# Side-chain variants of a minibinder against acyl carrier protein

A serine at the start of a helix marks this site on acyl carrier protein from Pseudomonadota: in this family, it carries the phosphopantetheine arm that holds growing acyl chains. All structures and binding outcomes here are computational estimates, and none has been measured.

Target sequence: MPKQCPAEMELAELIVSSLNLEHLRAADLDPEAPLFGGSLGLDSIDALEIALAVSRHYGIHLRADHADNRNIFANLRALAQHIERERRASVVENP

Starting binder, 87 residues: STAREQLRRLERIVEKNADVPYVLSPEEERIYEEIMGIVIREKREKGLSVKEQIYLLIELALNAGLYTEAVYLFLKKFVAYIRALMN

Computed backbone of the complex, before any changes:
């Protein structure tokens, strides 16, 4: 089973707490498994809640068409990578 | 009852995020009205359940390329609309 990196661990904790997924431990989320449309049973409303939590927690604004959201939210790893890219772009702007 | 269950789920999400510091622009308000026109027409023509209306609204809002905060506020407005109809 793939291991979570520190960024993925932080994001997994946010997702589990935000969705009140009491039956899941954040550490047990497979970073390469589909977040939506798979065994987790998450739907479009859950996706909105995750996106809002991510925006508030990381201080970024997620602006994407439907197709971009499918790529960004494919799995935990993809979302964490997108967040890191947005955070790095913000740091470069702040000398 | 099923409609009320889905509404309660949405109400919990709305309450959990009640203090979102985002104000819809006039253009975003116009987009909301356009989306609601579509949702109401589809409900009438296809007999959409409240759940189906919610997912249609979210899908249309996401396809409009809005910020997540705006999509959330659209959902909040929709919850208020459905509550008014149920009274």
């Amino acid at each position: 089973m793939p291991k979570q990196c520190p960024a993925e661990m932080e994001l997994a904790e946010l997702i589990v707490s935000s969705l009140n997924l009491e039956h899941l431990r954040a550490a047990d989320l497979d970073p390469e498994a589909p977040l939506f449309g798979g065994s987790l049973g998450l739907d479009s409303i859950d996706a909105l809640e995750i996106a809002l939590a991510v925006s508030r927690h990381y201080g970024i604004h997620l602006r994407a068409d439907h197709a971009d959201n499918r790529n960004i939210f494919a799995n935990l790893r993809a979302l964490a990578q997108h967040i890191e890219r947005e955070r790095r772009a913000s740091v470069v702007e702040n000398p | 009852s099923t409609a009320r269950e889905q509404l309660r789920r949405l109400e919990r999400i709305v309450e959990k995020n009640a203090d979102v510091p985002y104000v819809l622009s006039p253009e975003e308000e116009r987009i909301y009205e356009e989306i609601m026109g579509i949702v109401i027409r589809e409900k009438r023509e296809k007999g959409l359940s409240v759940k189906e209306q919610i997912y249609l609204l979210i899908e249309l809002a996401l396809n409009a390329g809005l910020y997540t905060e705006a999509v959330y506020l659209f959902l909040k407005k929709f919850v208020a609309y459905i509550r008014a109809l149920m009274n």

On the target, that serine, S44, lies between the acidic D43 and D46. Its helix presents the nonpolar I45, L48 and L52 alongside the charged E49 and R56, and is followed by a loop containing H61 to H66. The binder meets this surface with helices 1, 3 and 4 and adjoining loops. Each trial is compared with the baseline, the best design so far, and mutations are carried forward only where stated.

## Trial 1: V20I

Binder V20, in the loop after helix 1, only grazes target L52. Isoleucine brings a predicted gain and enters the baseline. It lightly touches both L52 and R56 of the target, so the added carbon may cover a little more surface, though such faint contacts explain little.

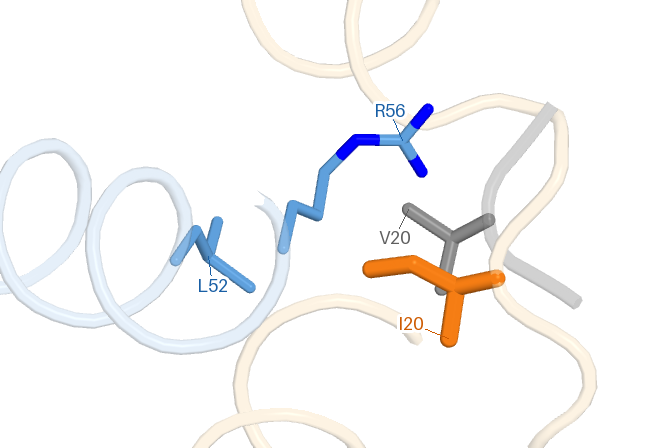
V20I beside target L52 and R56, with the old side chain gray, the new one orange and target residues blue. Dashes in these pictures mark polar contacts in a single prediction; the description keeps to bonds found in a majority of the models.

## Trial 2: N17I+L62Y

Binder N17 in helix 1 rests on target L52, and binder L62 in helix 3 rests on target A64. Replacing both causes a large predicted loss. The complex can no longer be modelled with confidence, so the new contacts are unknown and neither mutation can be singled out.

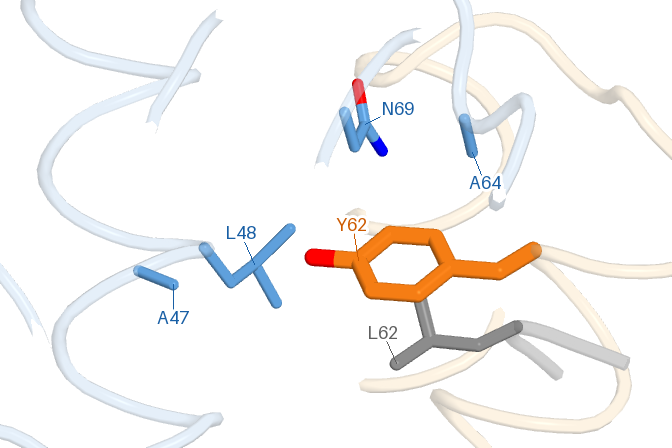
Binder L62Y with target A47, L48, A64 and N69.

## Trial 3: Y67S

Serine replaces binder Y67, a loop residue lying against target R63. The predicted effect is negative. S67 merely brushes target H61, and backbone hydrogen bonds from binder G65, L66 and T68 to target R63, A64 and L62, respectively, disappear. The ring probably holds the two loops in register.

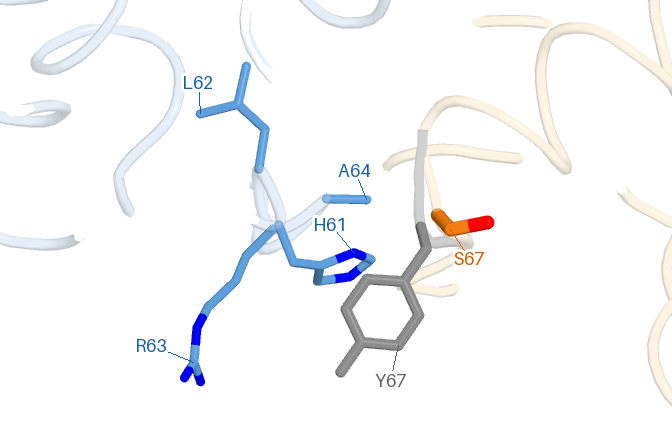
Y67S near target H61, L62, R63 and A64.

## Trial 4: L73M

Binder L73 in helix 4 has no lasting contact with the target. Methionine is predicted to be harmless, with no clear benefit, and is not kept. It also stays clear of the target, which plausibly explains why one nonpolar side chain can stand in for another.

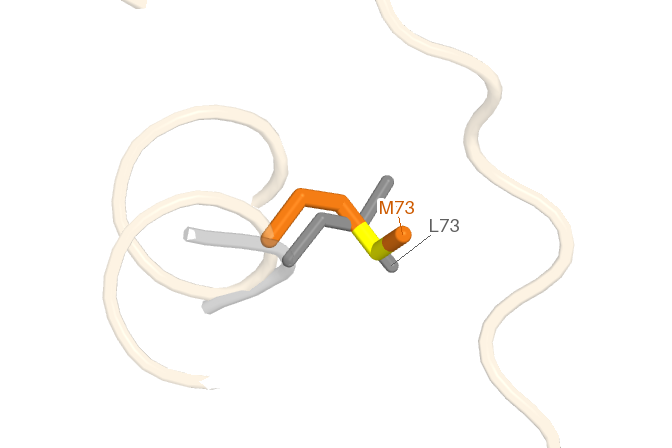
L73M, with no target residue near enough to draw.

## Trial 5: K16H

Binder K16 in helix 1 forms a salt bridge with target E49 and a hydrogen bond to the backbone of target S18. Histidine is predicted to be harmful. Both interactions give way to a glancing contact with target R56. Shorter and mostly uncharged, histidine presumably cannot replace lysine's long reach and positive tip.

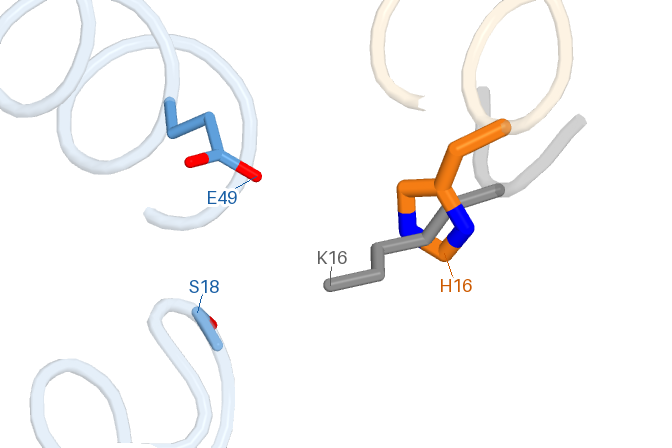
K16H with target S18 and E49.

## Trial 6: D19L+L62F

In the baseline, binder loop residue D19 skims target R56, while binder L62 meets target A64. The pair of mutations leaves predicted binding about the same and is not carried forward. L19 finds no steady partner, F62 contacts target L48 as well as A64, and binder E59 gains a hydrogen bond to target S44. The mutations may each be neutral or may offset one another.

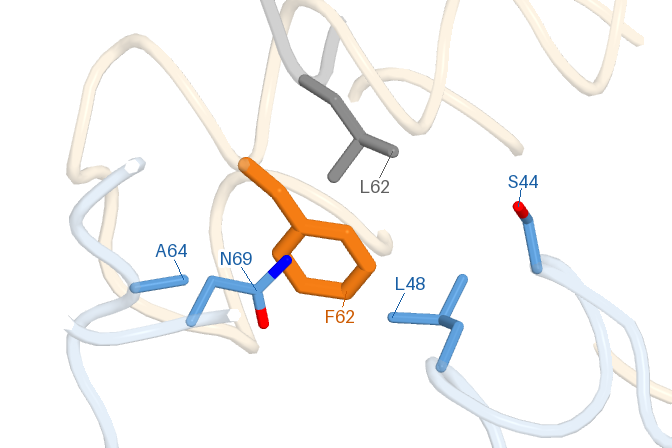
Binder L62F among target S44, L48, A64 and N69.

## Trial 7: R9V+V71A

Binder R9 in helix 1 makes salt bridges with target D43 and D46 and leans on I45, while binder V71 in helix 4 sits against target L48. Shortening both gives a predicted loss. V9 has no stable target contact, and A71 hardly reaches L48. Lost charge pairing and thinner nonpolar packing are both plausible causes, which this trial cannot separate.

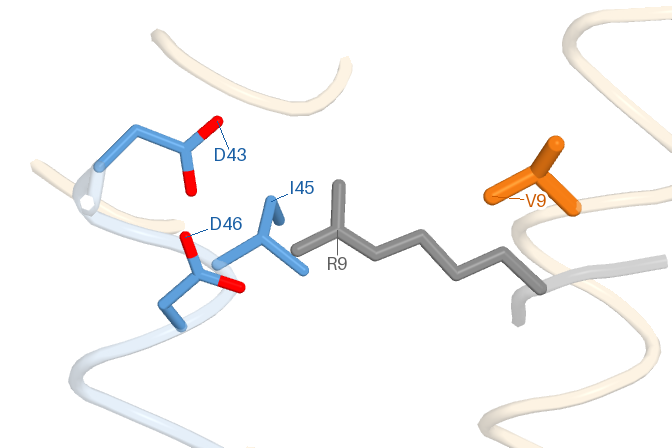
R9V facing target D43, I45 and D46.

## Trial 8: I13H

Binder I13 in helix 1 lies against target E49. With histidine here, the predicted effect is strongly negative. Yet H13 contacts target I45 and E49, and binder I20 and I58 gain packing against target L52 and L48, respectively. The contacts do not explain the loss; one possibility is the cost of partly burying a polar ring.

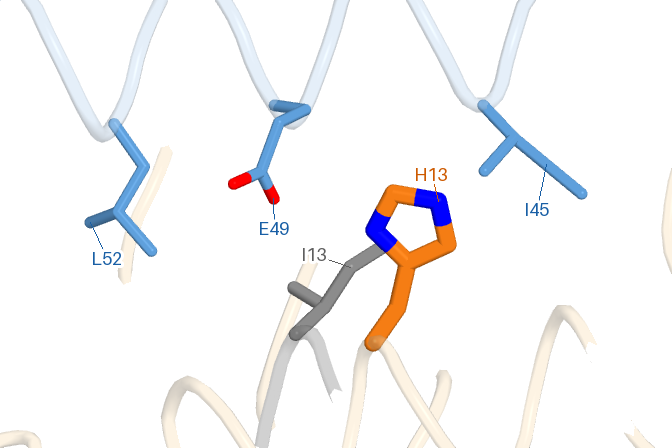
I13H with target I45, E49 and L52.

## Trial 9: K16W+N63H

Tryptophan replaces binder K16, the partner of target S18 and E49, and histidine replaces binder N63, a helix 3 residue without steady target contact. The combination is predicted to be harmful. W16 makes a backbone hydrogen bond to target R56, and H63 rests on target H66. As with K16H, losing the lysine's interactions is a likely cause, although N63H is not tested alone.

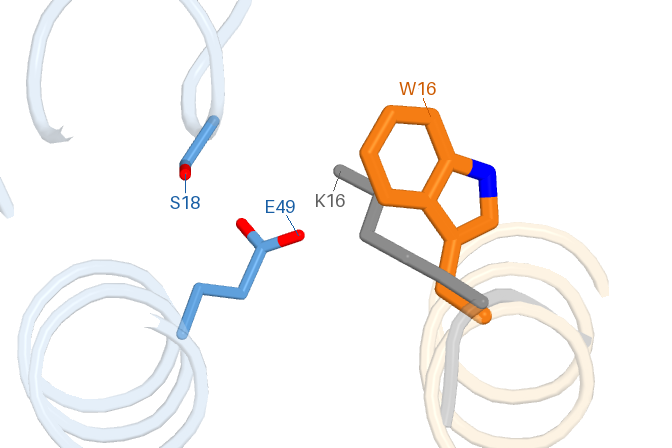
K16W beside target S18 and E49.

## Trial 10: T68K

Binder T68 in helix 4 nestles against target A51 and L52, and hydrogen-bonds to the backbone of target L62 through both its own backbone and its side chain. Lysine produces a large predicted loss. No reliable arrangement of the complex emerges. A long, charged side chain probably cannot fit where threonine supplies a methyl group and a hydroxyl at short range.

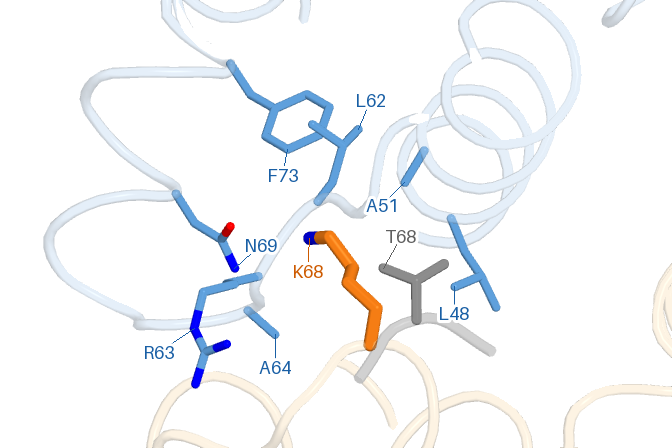
T68K amid target residues including L48, A51, L62 and F73.

## Trial 11: Y67Q

Glutamine takes the place of binder Y67, whose ring lies along target R63. The result is a predicted loss. Q67 makes only faint contact with target H61 and L62, and the same backbone hydrogen bonds vanish as with serine. Since a longer polar side chain also falls short, the flat aromatic surface appears to be what supports the loop pairing.

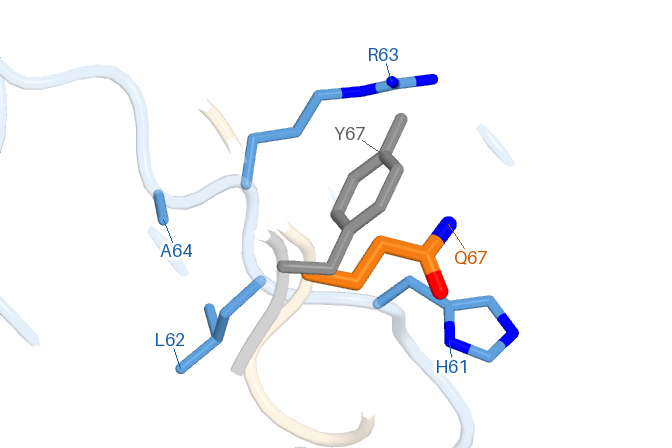
Y67Q alongside target H61, L62, R63 and A64.

## Trial 12: L62F+G65Y

Binder L62 touches target A64, and binder G65, in the loop after helix 3, makes a backbone hydrogen bond to target R63. Together the mutations are predicted to be helpful, and both join the baseline. F62 settles against target A47, L48 and F73, while Y65 covers target R63 and A64. Binder L66 loses its backbone bond to target A64, and binder T68 its packing against target A51.

Broader aromatic packing seems to outweigh these losses. Because L62F gives no predicted gain alongside D19L, Y65 or its pairing with F62 may matter, but neither mutation is isolated.

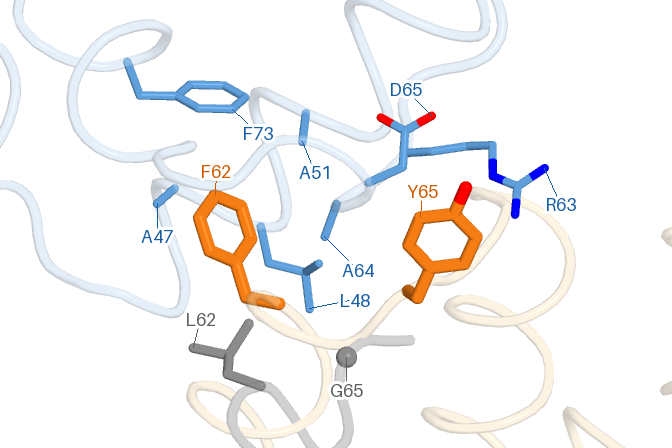
Binder L62F+G65Y with target residues including A47, L48, R63, A64 and F73.

## Trial 13: I54A

Binder I54 in helix 3 makes only marginal contact with target I45 in the baseline. The predicted effect of alanine is positive, and it is carried forward. Despite its smaller size, A54 sits snugly against I45. Binder T68 regains target A51, while binder F62 loses target A47. Removing bulk may let helix 3 seat more closely on the target.

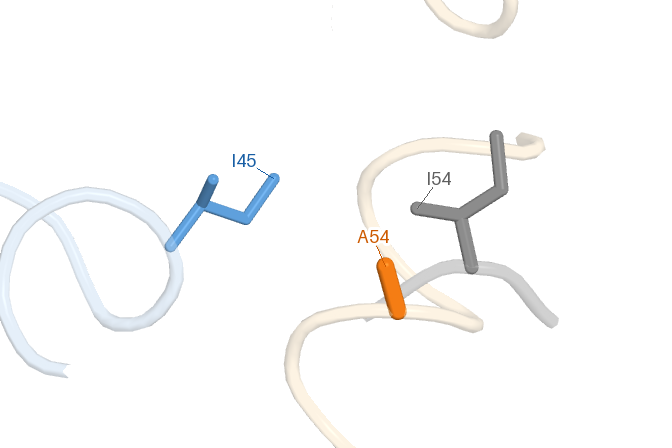
I54A next to target I45.

## Trial 14: F62M+L75Y

Binder F62 in helix 3 and L75 in helix 4 both press on target L48. Exchanging them leads to a predicted loss. M62 and Y75 keep that contact, and binder L66 recovers its backbone bond to target A64. However, binder R9 loses target I45 and D46, and binder N17 loses target L52. Repacking around L48 may shift the binder at the expense of helix 1, with either mutation possibly responsible.

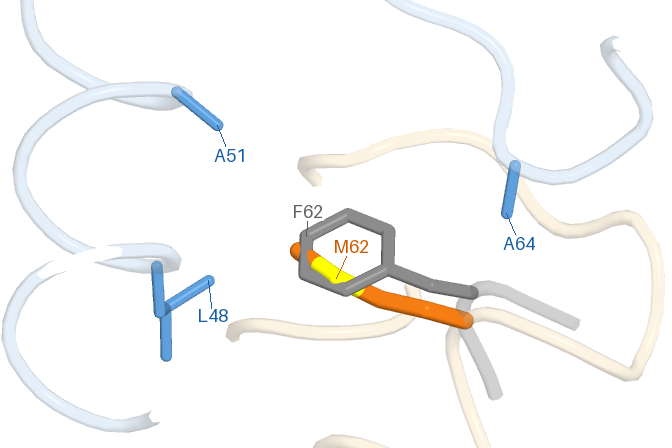
F62M near target L48, A51 and A64.

## Trial 15: N17D+L75I

Binder N17 contacts target L52 and hydrogen-bonds to target R56, while binder L75 meets target L48. These conservative mutations are predicted to be harmful together. D17 lies against R56 and forms a salt bridge with it but leaves L52. I75 still reaches L48, and binder E59 no longer packs against target S44. The new charge pair may not repay the lost packing, though the altered branching at binder position 75 could also contribute.

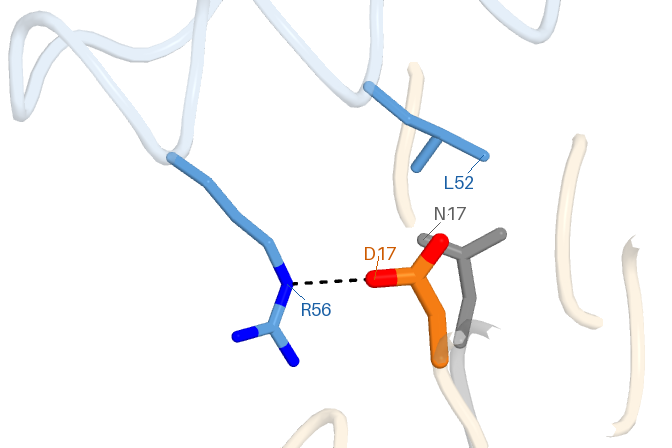
N17D with target L52 and R56.

## Trial 16: F62I+E69P

Binder F62 rests on target L48, and binder E69 in helix 4 hydrogen-bonds to target H61. A large predicted loss follows their replacement. I62 only skims target A64 and N69, and P69 has no steady partner. Binder Y67 loses target H61, and binder T68 loses its backbone-to-backbone bond with target L62. Proline, lacking an amide hydrogen, may distort this segment, and isoleucine may be too short to reach L48, but their shares are unresolved.

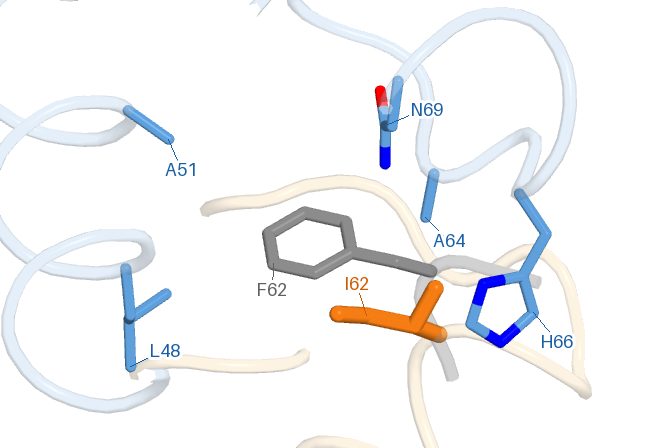
F62I with target L48, A51, A64, H66 and N69.

## Trial 17: A54F+Y65N

Binder A54 abuts target I45, and binder Y65 lies over target A64 and H66. For this pair, the predicted effect is negative. F54 contacts target I45 and L48, and backbone hydrogen bonds link binder N65 to target R63 and binder L66 to target A64. Binder F62 trades target L48 for H66, and binder E59 loses its packing against target S44. Bulk at position 54 may displace helix 3, consistent with I54A, although removing the tyrosine ring could matter as much.

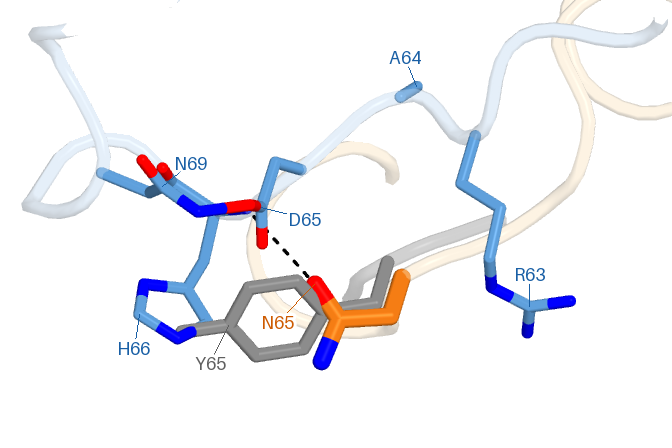
Y65N beside target R63, A64, D65, H66 and N69.

## V20I+I54A+L62F+G65Y

The best design of the series is the baseline set in trial 13. It shows a large predicted gain over the start, and its interface is modelled with confidence.

Its sequence: STAREQLRRLERIVEKNADIPYVLSPEEERIYEEIMGIVIREKREKGLSVKEQAYLLIELAFNAYLYTEAVYLFLKKFVAYIRALMN

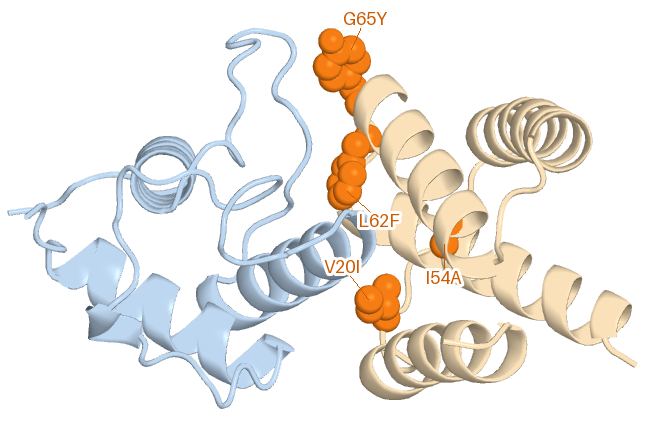
The whole complex, with the target pale blue, the binder pale orange and the side chains of V20I+I54A+L62F+G65Y as orange spheres.

The predictions favor a binder that covers target I45, L48 and L52 with closely fitted, largely nonpolar side chains. Binder L10, A54, Y55 and I58 surround I45; I58, F62, V71 and L75 meet L48; and N17, T68 and Y72 meet L52. On the binder, a small residue is preferred at 54, isoleucine at 13 and 20, and aromatic rings at 62 and 65 as a pair.

Around this core, the favored designs keep binder R9 opposite target D43 and D46, and binder K16 opposite target E49 and S18. Binder Y55, E59 and E69 hydrogen-bond to target D43, S44 and H61, respectively. Pairing with the target loop appears to need an aromatic ring at binder 67 and a compact threonine at 68.

The predictions argue against histidine at binder 13, loss of the lysine at 16, nonaromatic polar residues at 67 and a long, charged side chain at 68. On the weaker evidence of paired mutations, they also disfavor a short residue at 9, a bulky ring at 54 and proline at 69.